Interviewer: The target is a Nudix hydrolase domain-containing protein from Weissella: MMVMENYFKALREKIGHDEIIMPGVAGVLFDATRTKVLLEKRGDGEVGWSLVAGMQNLGESSVTTIIREFKEEAGIDVAVTALIGVDSNFHHTFPSGDQAQIPMTLYEVKQTGGELRADGDETLSLEFVPLADNPKMYNIQHQLVIDQLQRRAPYGWFF

The starting nanobody, numbered sequentially along its chain, is: QVKLEESGGGLVQAGGSLRLSCAASERIPFQFATAWFRQAPGAEREFVAVIISRDGSTYYADSVKGRFTISRDNAKVTVYLQMNNLKREDTAVYFCAVGYNSPDPGNPAQYFYWGQGTQVTVSS

A model of the two together, with the target as the first chain:
């Protein structure tokens, strides 16, 4: 579905590269032991691991966003079970030169259906990665999540 | 992952000086702030000072104003706390912490990376 891409493209045509606030949502799916988290390996250069995440589109709630992102990226149905925290002052410049401040709402989710896509996409890889491995995340916003989870920070943190 | 290591603590006579260092394992992004907190036995962590990465602005707890100076050396990824005219009540473990720039810099909940602490003991 191209709705999200069209919205941001249309906005950028009007404002150019100026910094905007782009709300993001990320989800934590634990394995049964709660020692591993489902992560994506990016395949496009200076990459690391990523949480399942995406931008909140016009007309979506953050809950709708993360449910959609798990279906699109991992091929599974999920339900949100908890709010983990918010991280509201991360700033990013995309390769295009577009600038954004990305407030992120972070949810814990559980799988309610579907099967994880087979690991065979040469550009993407989904794995349950142990928190104890201190996985290198592709940006500081996602890295902070892993660091907070590893130290078992109580949910409800607000940065 | 930013790791923080404090150094420079020790025993000092009242009226003396110490300089604490907080070495970060990586360059601190400009949207962050670096703070010093301290904790005496049985007490809550108390804000001491903060420096804002973006513009070098500094803020101090009233109890240390005029005696302590926070500063930085970005080439070495180090933040310093110069402590002058030390008093017995300055005795504590001093912690370095990193978080976003916040309108409430004294709130430890706003900081997401912490060092292990360095002991400062002020004797009479």
């Amino acid at each position: 579905m191209m709705v999200m891409e069209n919205y941001f493209k249309a906005l950028r045509e009007k404002i150019g590269h100026d910094e905007i606030i782009m709300p993001g949502v990320a989800g934590v799916l634990f394995d049964a032991t709660r020692t591993k988290v489902l992560l994506e390996k990016r395949g496009d250069g200076e990459v690391g691991w990523s949480l399942v995440a995406g931008m909140q589109n016009l007309g979506e709630s953050s809950v709708t966003t993360i449910i959609r992102e798990f279906k699109e990226e991992a091929g599974i149905d999920v339900a949100v079970t908890a709010l983990i925290g918010v991280d509201s002052n991360f700033h990013h410049t995309f390769p295009s030169g577009d600038q954004a401040q990305i407030p992120m709402t972070l949810y814990e989710v559980k799988q309610t259906g579907g099967e994880l896509r087979a690991d065979g996409d040469e550009t993407l890889s989904l794995e349950f990665v142990p928190l104890a491995d201190n996985p290198k995340m592709y940006n500081i916003q996602h890295q902070l999540v892993i660091d907070q989870l590893q130290r078992r920070a109580p949910y409800g943190w607000f940065f | 992952q930013v790791k923080l290591e404090e150094s420079g603590g020790g025993l000092v006579q009242a009226g003396g000086s110490l300089r604490l260092s907080c070495a970060a394992s990586e360059r601190i992004p400009f949207q962050f702030a670096t703070a010093w907190f301290r904790q005496a036995p049985g007490a809550e962590r108390e804000f001491v000072a903060v420096i804002i990465s973006r513009d070098g602005s500094t803020y101090y707890a009233d109890s240390v104003k005029g005696r302590f100076t926070i500063s930085r050396d970005n080439a070495k990824v180090t933040v310093y706390l110069q402590m002058n005219n030390l008093k017995r009540e300055d005795t504590a473990v001093y912690f370095c912490a990193v978080g976003y720039n916040s309108p409430d810099p004294g709130n430890p909940a706003q900081y997401f990376y912490w060092g292990q602490g360095t002991q400062v003991t002020v004797s009479s």

Designer: Every structure and outcome here is a computed prediction, untested by experiment.

Interviewer: In the binder's CDR3, are tyrosine 100 to leucine, glutamine 110 to tyrosine and tyrosine 113 to leucine likely to hurt binding?

Designer: Yes, they are predicted to hurt it. Originally, Tyr100 hydrogen-bonds to target Asp87, Gln110 to the backbone of target Phe158, and Tyr113 to target Asp147. Leucine has no hydroxyl to offer either aspartate, which may be why this variant cannot be placed reliably.

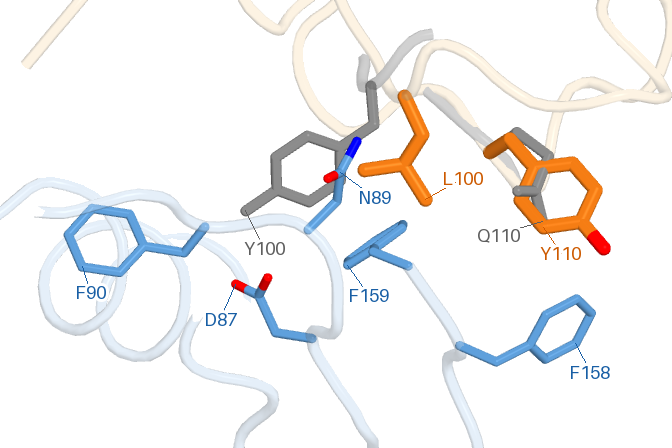
Tyrosine 100 to leucine and glutamine 110 to tyrosine are overlaid on the parent's pose, with old side chains gray, new ones orange, and target residues including Asp87 and Phe158 blue. The close-ups each come from a single predicted structure, whose polar contacts are dashed; the text follows the consensus of the predictions, so the two can differ.

Interviewer: Will the target be bound less tightly after tyrosine 100 to valine, glutamine 110 to methionine and phenylalanine 112 to aspartate?

Designer: Yes, less tightly in the prediction, and no convincing complex forms. In the parent sequence, Phe112 rests against target Leu144 and Phe159. Aspartate would bring charge to that greasy patch, although the other edits also remove hydrogen-bonding groups.

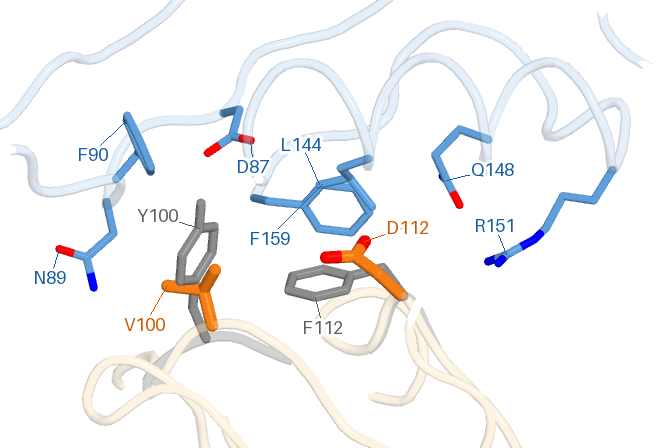
Tyrosine 100 to valine and phenylalanine 112 to aspartate are overlaid on the parent's pose near target Asp87, Leu144 and Phe159.

Interviewer: If CDR3 carried alanine 109 to glycine and phenylalanine 112 to glycine, would binding get stronger?

Designer: No, it is expected to weaken. Binder Ala109 only grazes target Phe159, so losing the Phe112 ring seems the greater cost. Glycines may also loosen the loop, and the variant's position is uncertain.

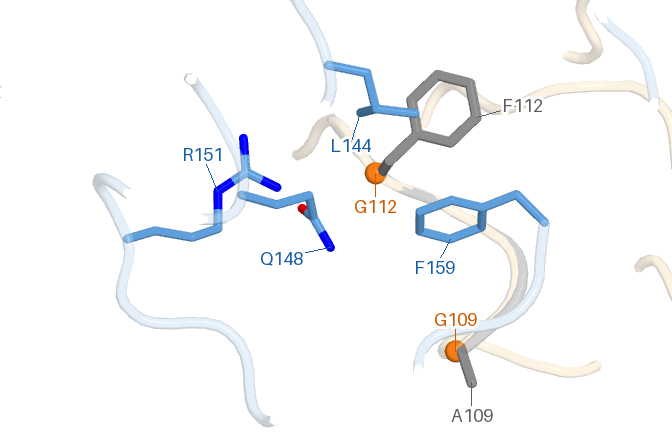
Alanine 109 to glycine and phenylalanine 112 to glycine are overlaid on the parent's pose near target Leu144 and Phe159.

Interviewer: Following glutamine 31 to tyrosine in CDR1 and tyrosine 100 to phenylalanine, how does the binder compare with the parent sequence?

Designer: It is predicted to bind comparably. Tyr31 lies against target Asn89, Phe90 and His91, which glutamine only brushed. Phe100 loses the hydrogen bond to target Asp87 but keeps the ring's packing and adds target Phe90, while binder Tyr113 loses its packing against target Asp147. Gains and losses may cancel, and neither edit is kept.

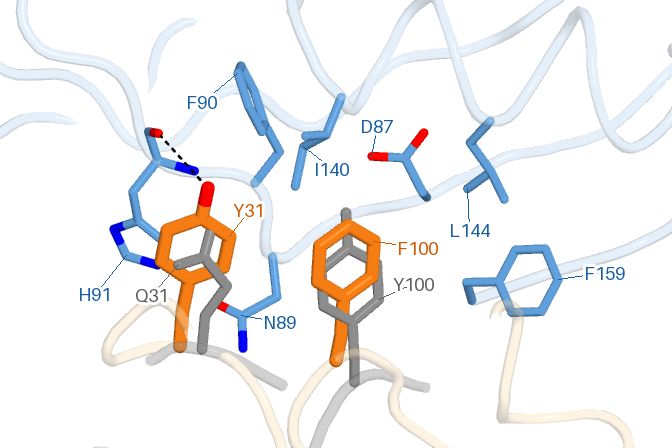
Glutamine 31 to tyrosine and tyrosine 100 to phenylalanine appear with target Asp87, Asn89, Phe90 and His91.

Interviewer: Characterise the effect of phenylalanine 32 to arginine, tyrosine 100 to serine and tyrosine 113 to tryptophan.

Designer: Unfavourable: modelled binding suffers, with no dependable pose. Phe32 in CDR1 contacts target Ile140, a poor partner for a charged group. Serine also removes a ring from the binder, and tryptophan lacks the hydroxyl that suits target Asp147. Any of these could contribute.

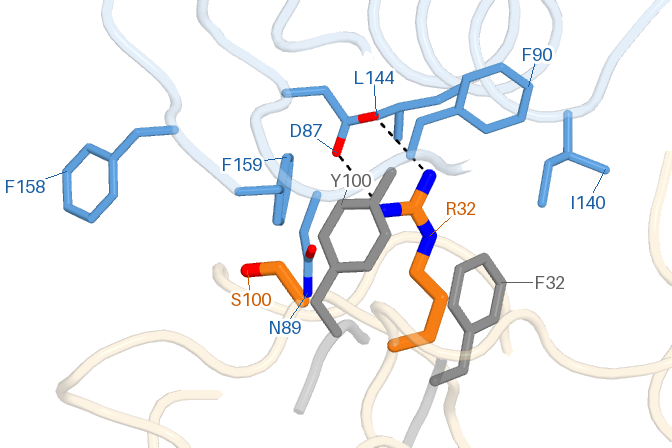
Phenylalanine 32 to arginine and tyrosine 100 to serine appear with target Asp87, Asn89 and Ile140.

Interviewer: Briefly: tyrosine 100 to asparagine with phenylalanine 112 to methionine, and binding?

Designer: They are predicted to impair it. Both original rings contact target Phe159, and without them the binder finds no clear placement. Methionine is hydrophobic, but apparently that is not enough in this pairing.

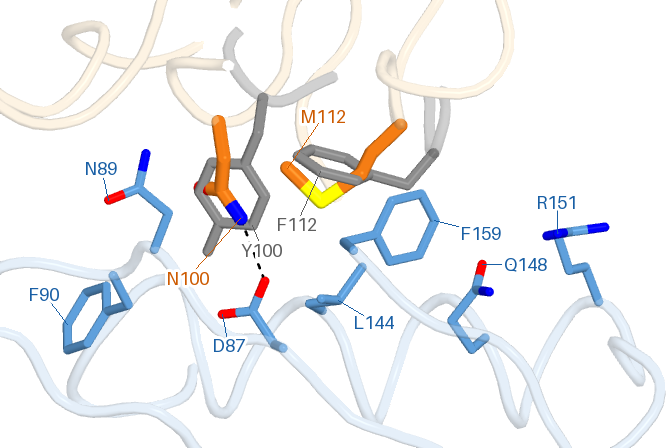
Tyrosine 100 to asparagine and phenylalanine 112 to methionine appear with target Asp87, Leu144 and Phe159.

Interviewer: Are phenylalanine 32 to leucine and serine 102 to aspartate likely to hurt the interaction?

Designer: No, they are predicted to help greatly, and both enter the parent sequence. Leu32 still covers target Ile140. In CDR3, Ser102 had no lasting contact, whereas Asp102 hydrogen-bonds to target Asn89, whose amide suits a carboxylate. The backbone of binder Asn101 bonds there too. Binder Gln1 gains a hydrogen bond to target Gln150, while Gln110 loses its bond to target Phe158. The new bonds may explain the gain, but neither edit is tested alone.

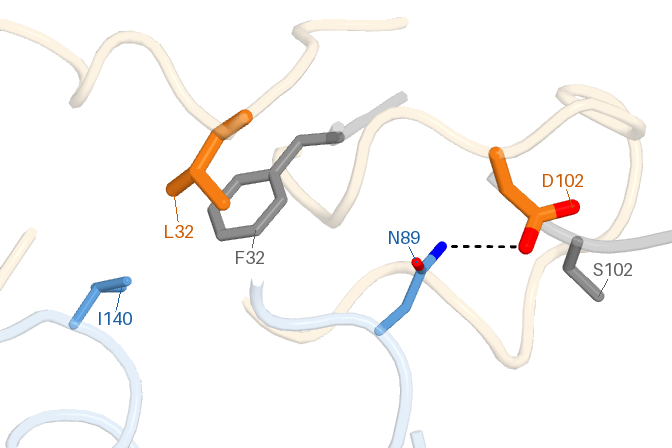
Phenylalanine 32 to leucine and serine 102 to aspartate appear with target Asn89 and Ile140.

Interviewer: Will the target be bound less tightly after phenylalanine 30 to serine in CDR1 and glycine 106 to threonine in CDR3?

Designer: Yes, less tightly, as modelled. Neither position holds a target contact before or after. Yet binder Asn101 and Asp102 lose their hydrogen bonds to target Asn89, and Tyr100 leaves target Phe90, suggesting an indirect change in loop shape.

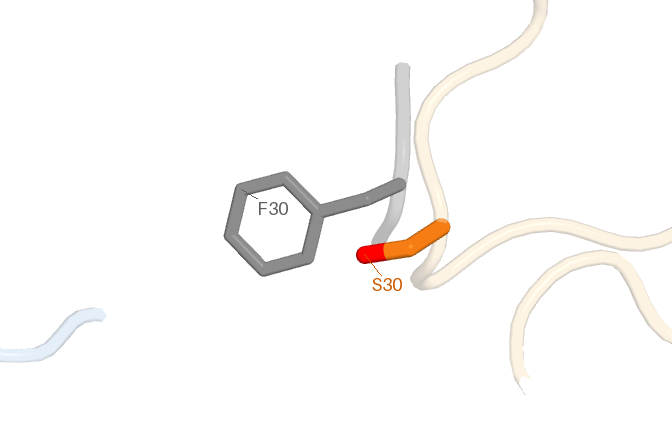
Phenylalanine 30 to serine is shown with no target residue close enough to draw.

Interviewer: If the binder carried proline 29 to asparagine in CDR1 and arginine 54 to serine in CDR2, would binding get stronger?

Designer: Yes, predicted binding strengthens, and both edits are carried forward. The contacts do not explain it: neither position steadily touches the target in either form, and binder Gln1 loses its bond to target Gln150.

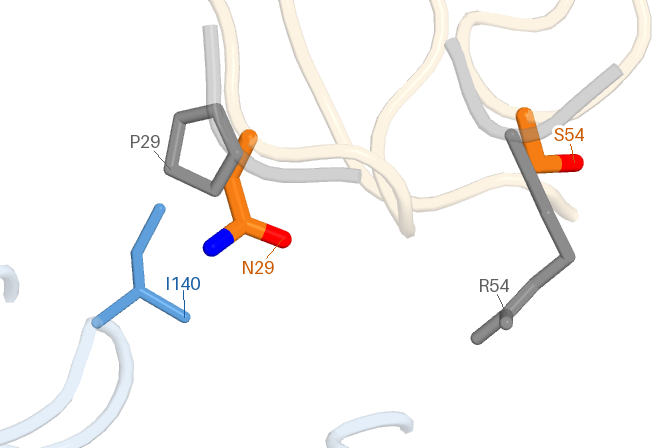
Proline 29 to asparagine and arginine 54 to serine appear with target Ile140.

Interviewer: Following isoleucine 28 to leucine in CDR1 and aspartate 102 to serine, how does the variant compare with the parent sequence?

Designer: It is predicted to bind far worse. Binder position 28 makes no stable contact either way. Asp102 by now only skims target Asn89, and serine loses even that. Meanwhile, binder Glu26 gains a salt bridge with target Lys136, and Asn29 reaches target Ile140. The aspartate may matter, but these contacts hardly explain so large a drop.

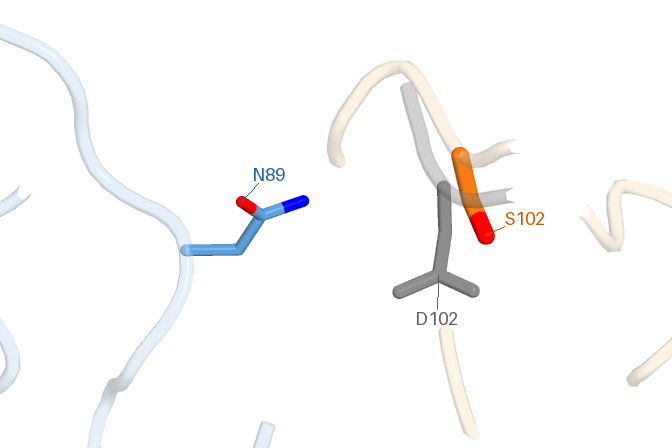
Aspartate 102 to serine appears with target Asn89.

Interviewer: Characterise the effect of asparagine 29 to methionine and phenylalanine 112 to threonine.

Designer: Very unfavourable: computed binding suffers badly, and the pose becomes unreliable. Binder Asn29 has no steady partner in the parent sequence, so the likelier cause is that small, polar threonine cannot cover target Leu144 and Phe159.

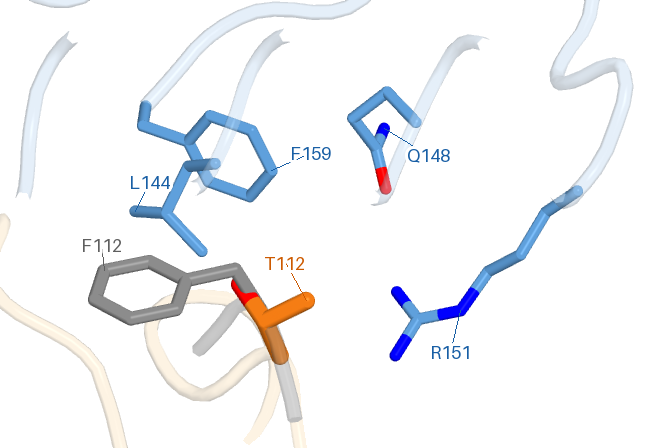
Phenylalanine 112 to threonine appears with target Leu144, Arg151 and Phe159.

Interviewer: Briefly: isoleucine 28 to leucine, phenylalanine 30 to serine and glycine 106 to threonine, and binding?

Designer: They improve it in the prediction, and all three join the parent sequence. None of these positions holds a direct contact before or after, but binder Asn29 and Gln31 now settle against target Ile140, perhaps because CDR1 rearranges. Each edit appeared earlier in a losing variant, so their effect seems to depend on the surrounding sequence.

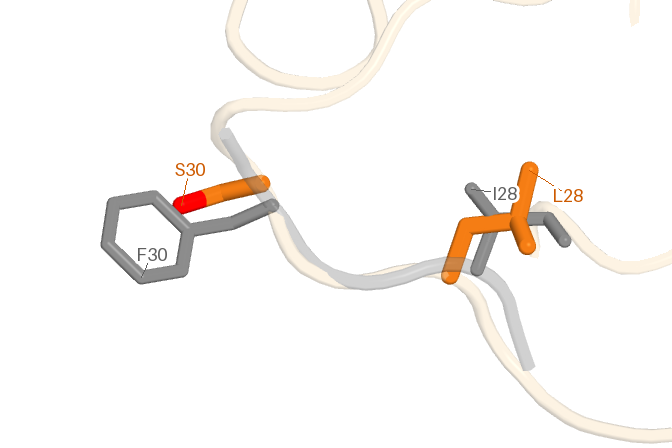
Isoleucine 28 to leucine and phenylalanine 30 to serine are shown with no target residue near enough to draw.

Interviewer: Are tyrosine 100 to isoleucine and phenylalanine 112 to asparagine likely to hurt the interaction?

Designer: Yes, they are expected to hurt it severely, leaving no trustworthy pose. Isoleucine cannot replace the tyrosine's hydrogen bond to target Asp87, and polar asparagine is probably a poor match for target Leu144 and Phe159.

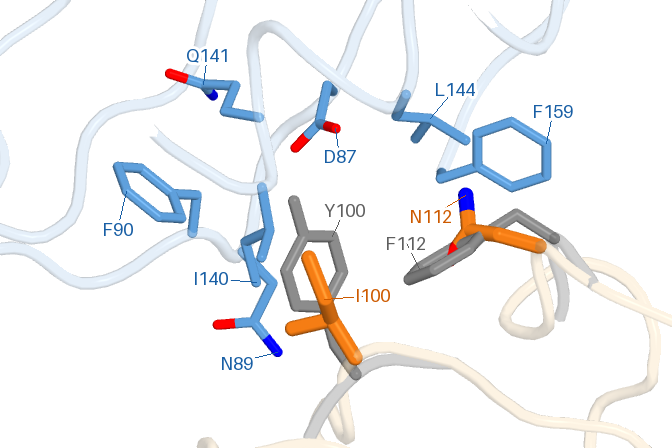
Tyrosine 100 to isoleucine and phenylalanine 112 to asparagine are overlaid on the parent's pose near target Asp87, Leu144 and Phe159.

Interviewer: Will the target be bound less tightly after asparagine 29 to phenylalanine and phenylalanine 112 to aspartate?

Designer: Yes, far less tightly by prediction, with no settled placement. Binder Asn29 now touches target Ile140, where a bulky ring might not fit. Aspartate again offers charge to the target's hydrophobic patch, a plausible penalty in both variants carrying it.

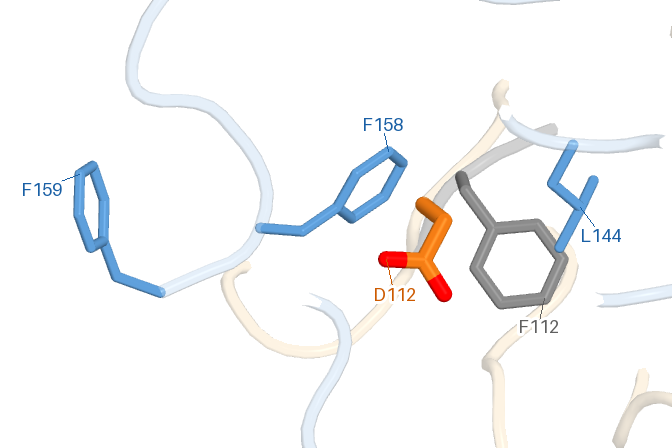
Phenylalanine 112 to aspartate appears with target Leu144, Phe158 and Phe159.

Interviewer: If the binder carried leucine 32 to alanine and tyrosine 111 to leucine, would binding get stronger?

Designer: No, modelled binding weakens sharply, and the complex is ill defined. Alanine may be too short to cover target Ile140 as leucine does. Tyr111 in CDR3 scarcely meets target Phe159, though it could be supporting its own loop.

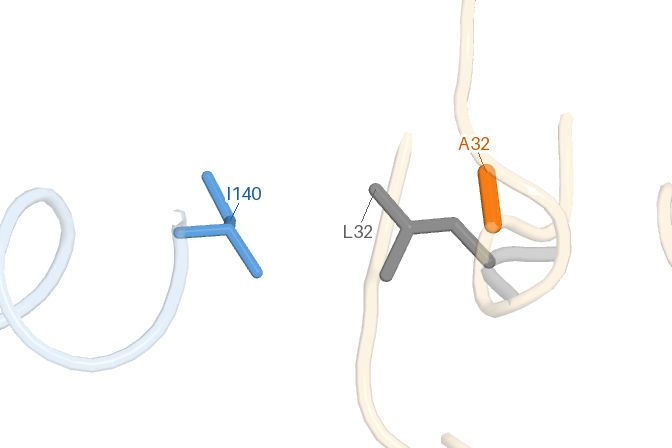
Leucine 32 to alanine appears with target Ile140.

Interviewer: Following tyrosine 100 to arginine, phenylalanine 112 to histidine and tyrosine 113 to histidine, how does the variant compare with the parent sequence?

Designer: It is predicted to bind far worse, and cannot be positioned with confidence. The original rings cover target Phe90, Leu144 and Phe159, with the tyrosines bonding to target Asp87 and Asp147. Arginine could in principle pair with an aspartate, but these more polar replacements probably sacrifice too much packing.

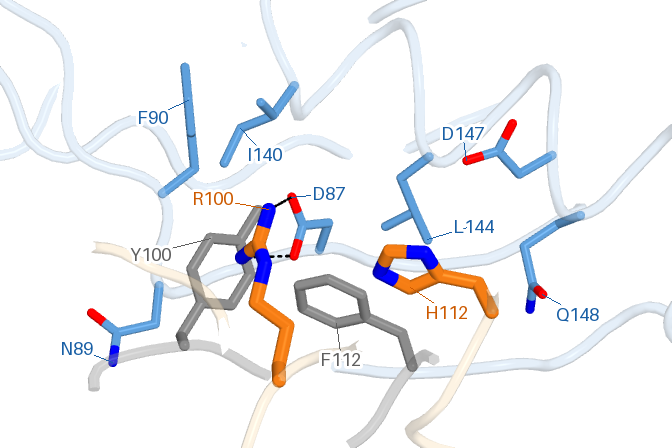
Tyrosine 100 to arginine and phenylalanine 112 to histidine appear with target Asp87, Phe90 and Leu144.

Interviewer: Characterise the effect of glutamine 31 to arginine and asparagine 101 to aspartate.

Designer: Strongly unfavourable: predicted binding falls steeply. Binder Gln31 nestles against target Phe90, His91 and Ile140 and hydrogen-bonds to the His91 backbone, whereas arginine keeps only the His91 packing. Asp101 loses the backbone bond to target Asn89, and binder Asn29 and Leu32 come away from target Ile140. Binder Tyr100 gains a bond to the backbone of target Phe90 and contact with target Phe159, apparently too little to compensate.

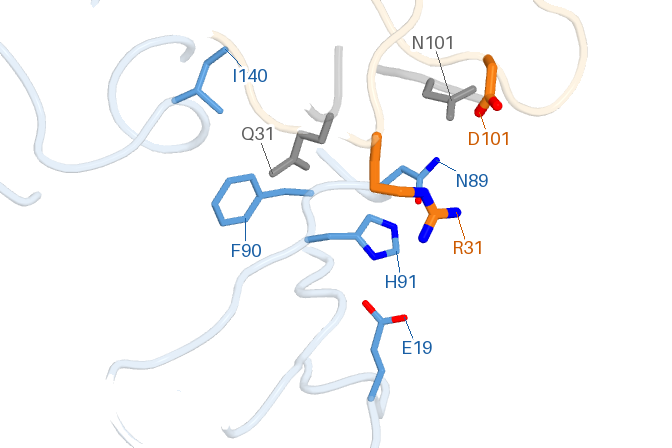
Glutamine 31 to arginine and asparagine 101 to aspartate appear with target Asn89, Phe90, His91 and Ile140.

Interviewer: Which design is best overall?

Designer: The best is this sequence: QVKLEESGGGLVQAGGSLRLSCAASERLNSQLATAWFRQAPGAEREFVAVIISSDGSTYYADSVKGRFTISRDNAKVTVYLQMNNLKREDTAVYFCAVGYNDPDPTNPAQYFYWGQGTQVTVSS

It carries isoleucine 28 to leucine, proline 29 to asparagine, phenylalanine 30 to serine, phenylalanine 32 to leucine, arginine 54 to serine, serine 102 to aspartate and glycine 106 to threonine. It is predicted to bind far better than the starting nanobody, with a confidently modelled interface.

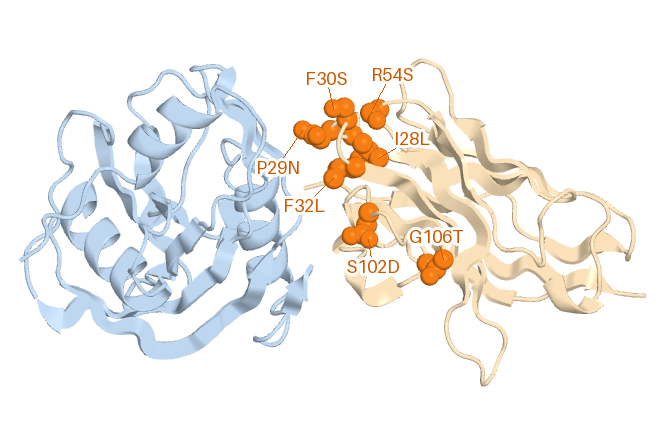
The final complex shows the target in pale blue and the binder in pale orange, with side chains that differ from the start as orange spheres.

Interviewer: What does this target want from a binder?

Designer: The predictions favour aromatic rings in CDR3: Tyr100 against target Asp87, Asn89 and Phe90; Phe112 on target Leu144 and Phe159, with its backbone bonded to target Arg151; and Tyr113 against target Leu144 and Asp147. At binder position 100, the ring may matter more than the hydroxyl, since only the variant with phenylalanine holds level.

In CDR1, they favour Asn29, Gln31 and hydrophobic Leu32 gathered around target Ile140, with the neutral glutamine bonding to the backbone of target His91. Near target Asn89, they favour binder Asn101, with its backbone hydrogen bond, followed by Asp102.

They disfavour variants that trade the CDR3 rings for small, aliphatic, polar or charged side chains, put alanine or arginine at binder position 32, or add charge at 31 and 101 together. Every edit comes with others, so these preferences for single positions remain inferences.